# A minibinder interface on a Mycobacteroides helix-turn-helix regulator

The target was a helix-turn-helix transcriptional regulator from Mycobacteroides, possibly a single domain of it. Its site combined a largely nonpolar helical surface with a neighbouring loop and a few charged side chains. All structures and binding effects described here were computed, and none was measured.

Target sequence: MTISTDYAPAPVWDMADRLAKSLRVADMTAGEMADYLEVHRNTVGAWLKGRSEPKRPQLIAWSLRTGLSYDWIKDGTVPAPPNGPDGDESCPGESNPRPIHYE

Starting binder, 76 residues: SPSPEQRARRLIRLSIEIVPYLRREGEKNIRAILRELYESNVTNDGIEFSESAEEIIEAAIEAVETGDYSAAEEDQ

Predicted starting complex, target first:
């Protein structure tokens, strides 16, 4: 019996993962994003699989459409520990913190 | 599927949406970034637009400056 109790190392989150997460948070399909960006669906699919990367203006548009931070999508940068939805009171009409993956 | 004319209007609309973001970030080369958007879509996907990059960029900037977005409107 060969015993292996070692799990594979946890995968590193990359831009492709953050792109995919951002679509889920925004409740968008790859096709809808492709239409918005004026690219073929296959181009967005390649970005989501990590086979290529969007250029800066495409990533800016992605950020604007999904409402998620450009820096976070690009490289996972969190600008400062958020006093954002969990501690931020500046958004009118919100009674509880905004979920990370809403909108 | 959208015609080259429809694609141009849609890219003008997208460019219009990007400009305020770039201005808030203090970007000084907005025209270059809009050109990169155009060229990425042409180069990556072979997408044909009825207007040149210069025409799309100028239309987007004029729309932002004047508030007249008719160049980006689609006849559905």
């Amino acid at each position: 019996m060969t015993i292996s109790t070692d799990y594979a190392p946890a995968p590193v989150w990359d831009m492709a993962d953050r792109l995919a997460k951002s679509l889920r948070v925004a409740d968008m399909t790859a096709g809808e994003m492709a239409d918005y960006l004026e690219v073929h669906r296959n181009t967005v699919g390649a970005w989501l699989k990590g086979r290529s990367e969007p250029k800066r203006p495409q990533l800016i548009a992605w950020s604007l459409r999904t409402g998620l931070s450009y820096d976070w999508i690009k490289d996972g940068t969190v600008p400062a520990p958020p006093n954002g939805p969990d501690g931020d009171e500046s958004c009118p009409g919100e009674s509880n913190p905004r979920p990370i993956h809403y909108e | 599927s959208p015609s080259p004319e429809q694609r141009a209007r849609r890219l003008i609309r997208l460019s219009i949406e990007i400009v305020p973001y770039l201005r808030r970030e203090g970007e000084k080369n907005i025209r270059a970034i809009l050109r990169e958007l155009y060229e990425s879509n042409v180069t990556n996907d072979g997408i044909e637009f009825s207007e040149s990059a210069e025409e799309i960029i100028e239309a987007a900037i004029e729309a932002v400056e004047t508030g007249d977005y008719s160049a980006a409107e689609e006849d559905q």

Residues belong to the binder unless labelled as the target's. At the start, helix 1 laid L14, I18, Y21 and L22 across a surface formed by target Y36, L37, I60, A61 and L64. Helix 2 covered target P57 and reached the loop at target E38 to H40. Salt bridges joined R7 to target E38 and E27 to target R56. Each step added mutations to the baseline, the best design so far, and was compared with it.

## The surroundings of target R56 and V39

Step 1 introduced R23K and I33L, and predicted binding was probably indistinguishable from the baseline. Position 23 in helix 1 had no stable target contact with either side chain. In helix 2, I33 had rested on target P57, whereas leucine met target R56, an apparently even exchange. Neither mutation was kept.

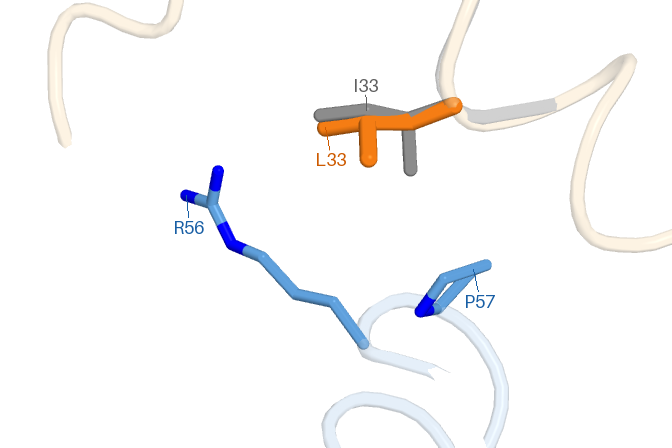
I33L near target R56 and P57, with the old binder laid onto the new pose (in close-ups, old side chains are gray, new ones orange and target residues blue). Only one of the repeated predictions is pictured each time, with dashes for its possible hydrogen bonds; some don't hold up in repeat predictions, and the text doesn't count them.

With E17D and E27R in step 2, the design was predicted to rank below the baseline. The shorter aspartate in helix 1 preserved the hydrogen bond to target Y36. Arginine at loop position 27 gave up the salt bridge to target R56, making the charge reversal the likelier cause.

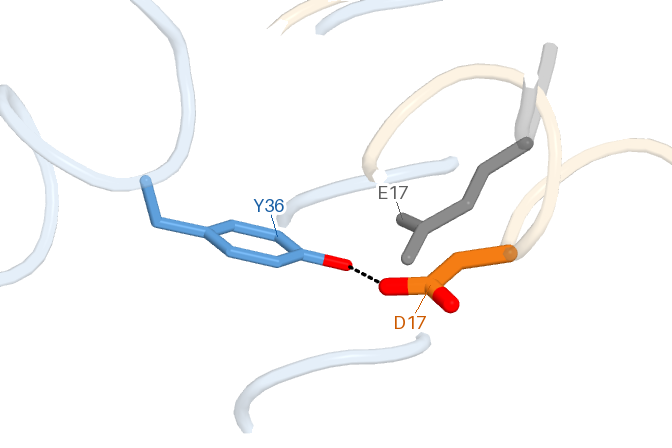
E17D beside target Y36.

Step 3, E27Q with I47H, suggested much poorer binding in the model. Neutral glutamine only grazed target R56. Loop residue 47 traded nonpolar contact with target V39 for a hydrogen bond to the backbone of target E38, while N41 lost its bonds to the backbone of target L37 and E38. The new bond apparently did not offset these losses.

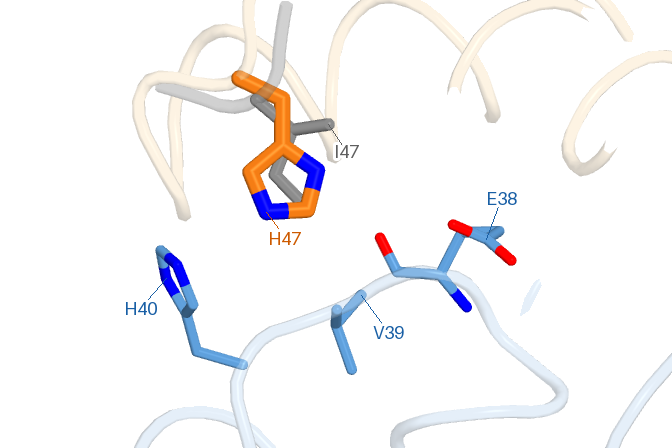
I47H beside target E38, V39 and H40.

Step 4 paired E27Q with D45N, and modelled binding was probably looser. Q27 formed a hydrogen bond to target R56 in place of the salt bridge. N45 in helix 2 retained contact with target V39 and T43, but no longer lay against target H40 and bonded to it through the binder's backbone. Either lost charge could have contributed.

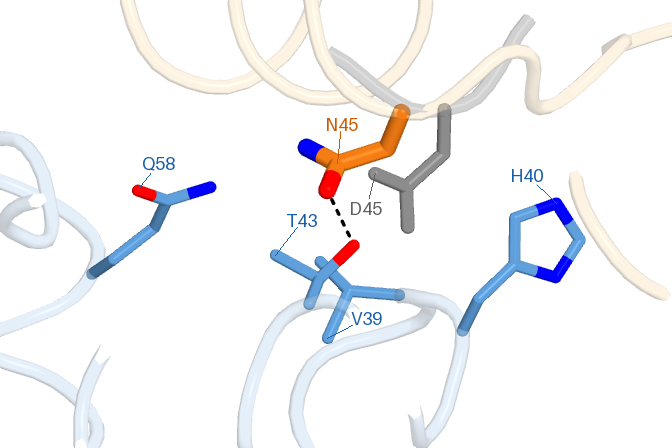
D45N among target V39, H40, T43 and Q58.

## The helical faces over target L37 and I60

With E17F and N41R in step 5, predicted binding fell far below the baseline. F17 leaned against target Y36 instead of hydrogen bonding to it. In helix 2, R41 gained a salt bridge to target E38 but lost asparagine's bonds to target Q58 and the target L37 backbone. R7 lost its own bridge and D45 part of its hold on the target loop, so the long arginine may have displaced existing partners.

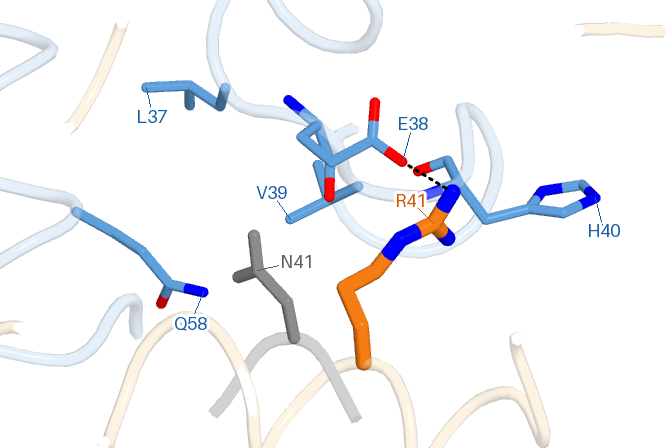
N41R among target L37, E38, V39, H40 and Q58.

Step 6 combined I18R and E36Q, and the calculation suggested much poorer binding. I18 had contacted target I60, and E36 in helix 2 had contacted target P57, but the variant could not be placed reliably. A charge on the nonpolar face was a plausible, though unisolated, cause.

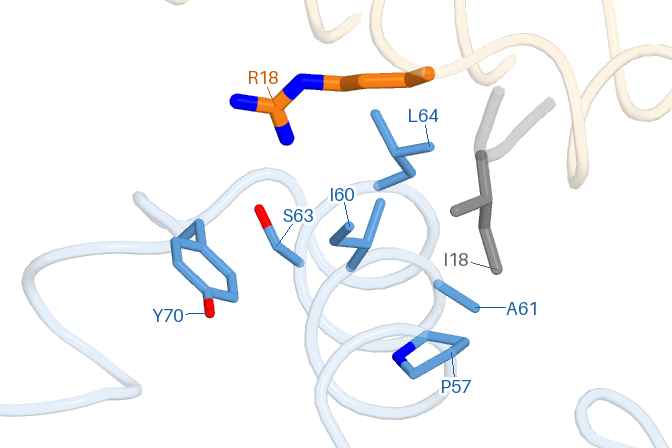
I18R with target P57, I60, A61, S63, L64 and Y70.

Step 7 made I18L and L22Q, and predicted binding was far looser. Both original helix 1 residues had touched target I60. L18 spread onto target P57 and A61 as well, but polar Q22 only skimmed the surface. Y21 left target I60, L14 left target A61, and the R7 bridge disappeared, suggesting that the helix sat less well.

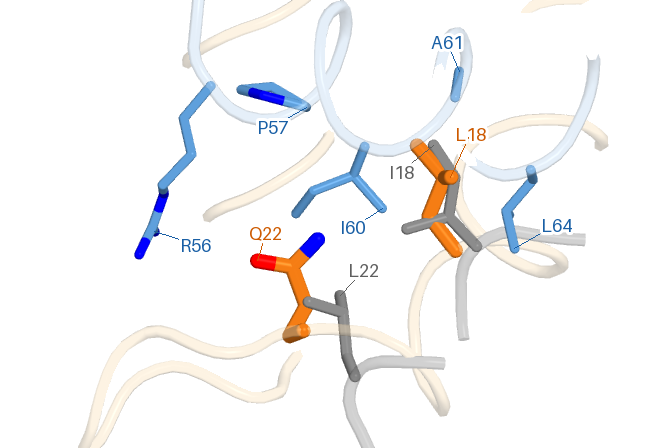
I18L and L22Q beside target R56, P57, I60, A61 and L64.

With E36I and N41L in step 8, the design was expected to rank far below the baseline. The mutations replaced a glutamate against target P57 and an asparagine bonded to target L37, E38 and Q58. No dependable pose emerged, so the contacts could not explain the result.

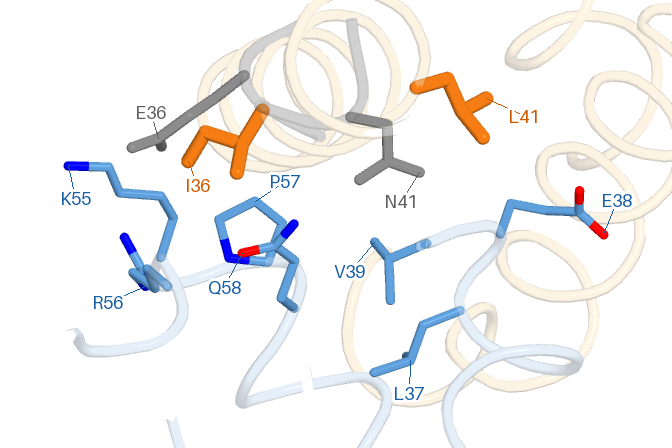
E36I and N41L, laid onto the earlier design's pose, near target L37, E38, V39, K55, R56, P57 and Q58.

## Target Y36 and the E38 loop

In step 9, R10K with S40Q suggested poorer binding in the model. K10 in helix 1 kept arginine's contact with target E38 and added a salt bridge, but R7 lost its bridge to the same residue. Position 40 in helix 2 remained marginal to target K55 and Q58. The lysine seemed merely to have taken over an existing pairing.

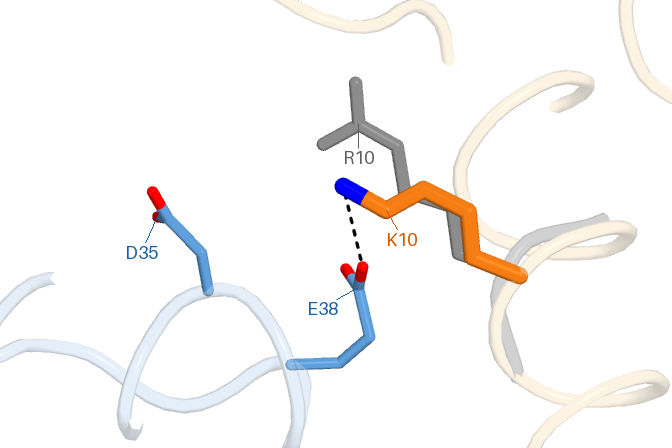
R10K near target D35 and E38.

Step 10 tested E27Q with I47W, and modelled binding was far looser. Tryptophan extended the contact from target V39 to target E38 and H40 and bonded to the target E38 backbone, while Q27 scarcely reached target R56. Broader coverage did not rescue a design lacking that salt bridge, and the bulky ring may have carried its own cost.

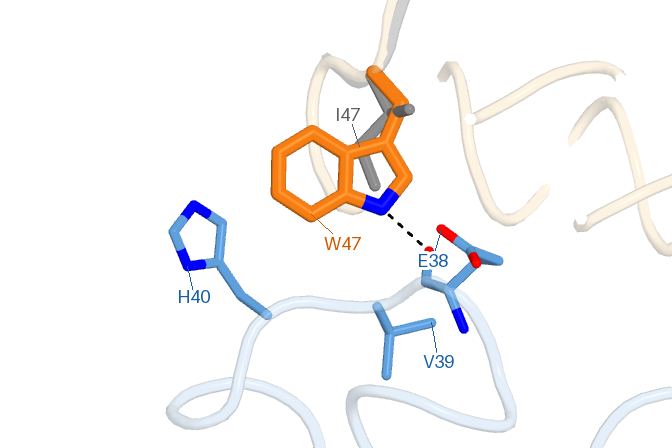
I47W beside target E38, V39 and H40, with the old binder laid onto the new pose.

With R7L and L14Y in step 11, the predicted ranking dropped far below the baseline. The binding pose became uncertain. Leucine could not replace the R7 salt bridge to target E38, and tyrosine may have been too large for the space L14 filled against target Y36, L37 and A61.

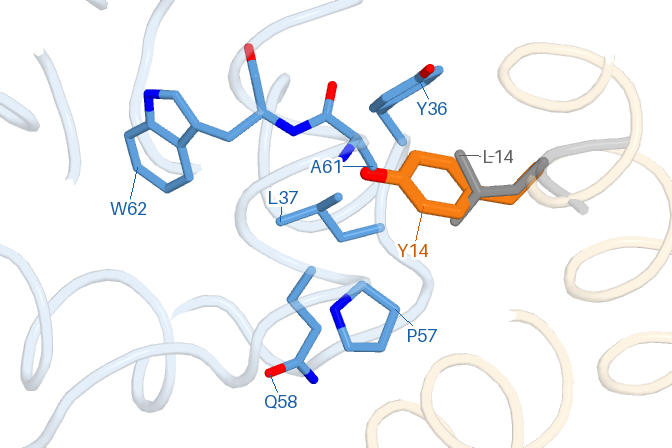
L14Y, laid onto the earlier design's pose, near target Y36, L37, P57, Q58, A61 and W62.

Step 12, L37I with D45S, pointed to poorer computed binding. I37 in helix 2 stayed on target P57. The smaller S45 kept hydrogen bonds to target H40 and T43 but no longer nestled against the latter. Several contacts appeared elsewhere, so the pattern did not clearly account for the decline.

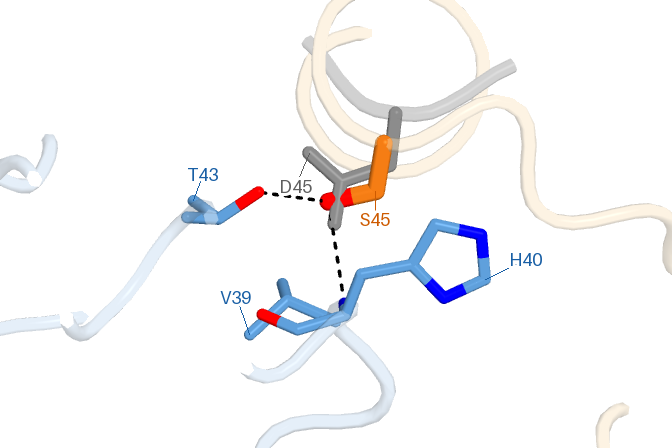
D45S beside target V39, H40 and T43.

Step 13 introduced L14I and S40Q, and predicted binding was far looser. I14 held target Y36 and L37 but missed target A61, while Q40 settled against target K55. Isoleucine branches closer to the backbone than leucine and may have fitted poorly, although the contact changes were small for so large a decline.

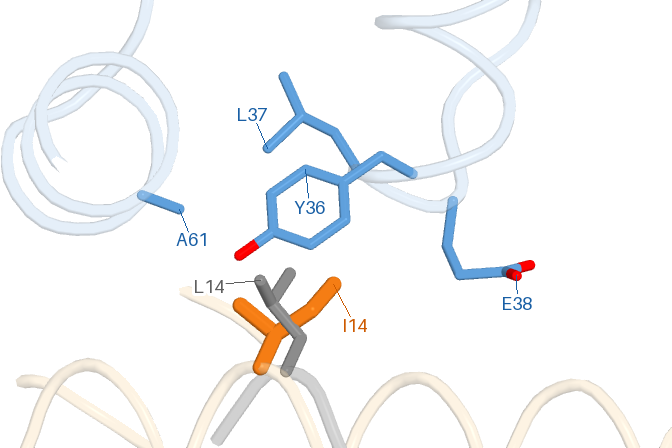
L14I beside target Y36, L37, E38 and A61.

## The rim and centre of the helical interface

With E17P and P20F in step 14, the design was predicted to rank above the baseline. P17 gave up the hydrogen bond to target Y36 and only brushed target L64, position 20 still had no stable contact, and L14 left target A61. These contacts did not explain the gain, though moving the proline may have reshaped helix 1. Both mutations entered the baseline.

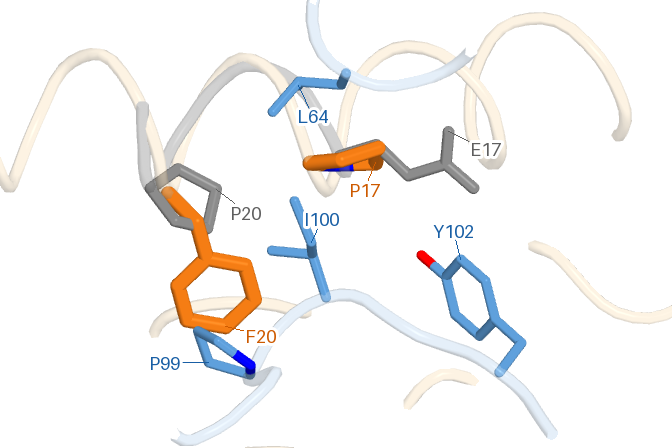
E17P and P20F with target L64, P99, I100 and Y102, the old binder laid onto the new pose.

Step 15 added I33V and N41L, and the model suggested better binding. The smaller V33 remained on target P57, while L41 exchanged asparagine's hydrogen bonds for glancing contacts. L37 gained contact with target Q58 and D45 with target T43, although R10 lost a salt bridge to target E38 present in the new baseline. Helix 2 may have seated better, and both mutations were kept. N41L was thus tolerated here, which cast suspicion on E36I in step 8, albeit in a different background.

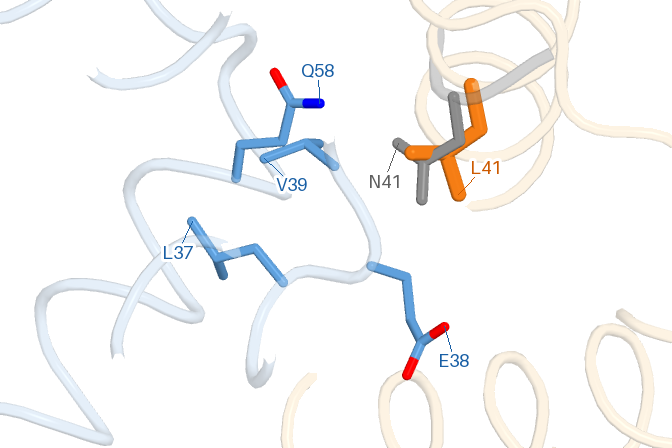
N41L beside target L37, E38, V39 and Q58.

Step 16 made L14V and E27R, and computed binding was far looser than the baseline. The shorter valine kept target Y36 but lost target L37. R27 placed a positive charge near target R56, probably turning attraction into repulsion.

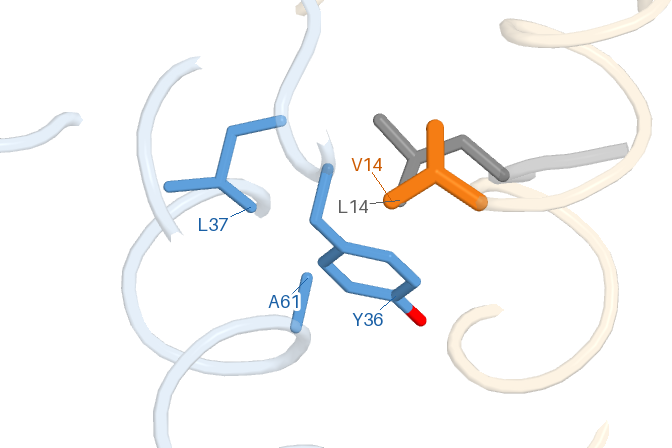
L14V near target Y36, L37 and A61.

With E27R and L37I in step 17, the design was expected to rank far below the baseline. I37 preserved leucine's contacts with target P57 and Q58, while R27 again approached target R56. The like charges were the more evident liability.

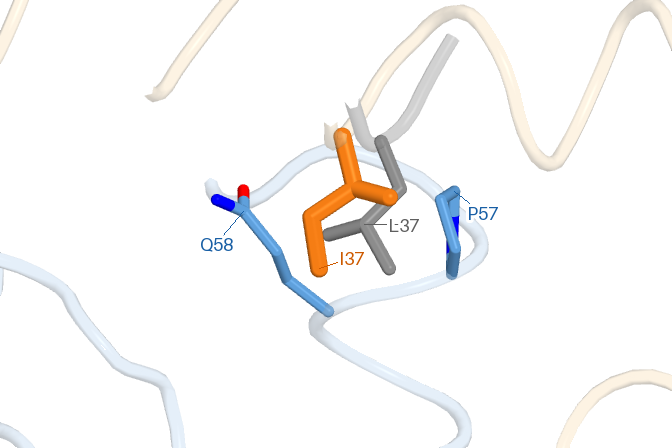
L37I beside target P57 and Q58.

## The assembled interface

The best design came from step 15 and carried E17P, P20F, I33V and N41L. It was predicted to bind far better than the start, with a confidently modelled interface.

Final binder: SPSPEQRARRLIRLSIPIVFYLRREGEKNIRAVLRELYESLVTNDGIEFSESAEEIIEAAIEAVETGDYSAAEEDQ

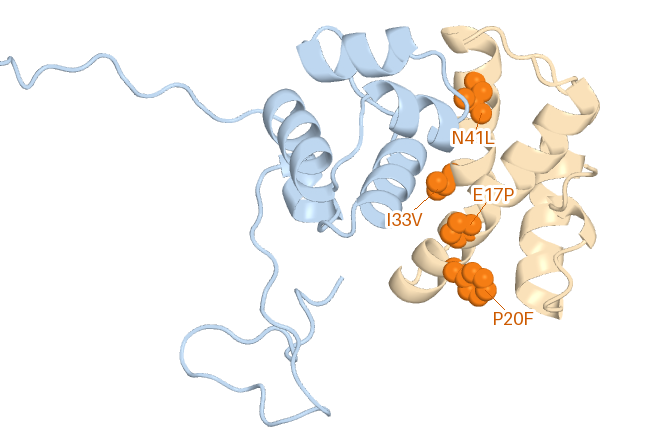
The final complex, with the target pale blue, the binder pale orange and side chains differing from the start shown as orange spheres.

The predictions favored a nonpolar centre: L14 against target Y36 and L37, I18, Y21 and L22 around target I60, and V33 and L37 over target P57. Complementary charges flanked it, with R7 facing target E38 and E27 facing target R56. R10 and E36 lay against target E38 and K55, respectively, and D45 hydrogen bonded to target H40 and T43. The starting hydrogen bonds at positions 17 and 41 were dispensable alongside the accompanying mutations.

Because mutations came in pairs, individual effects remained inferences. The predictions consistently disfavored designs that neutralized or reversed E27, replaced L14 or D45, put polar side chains at 18 or 22, or placed aromatic rings at 47. They favored preserving the nonpolar fit and both salt bridges over simply adding contacts.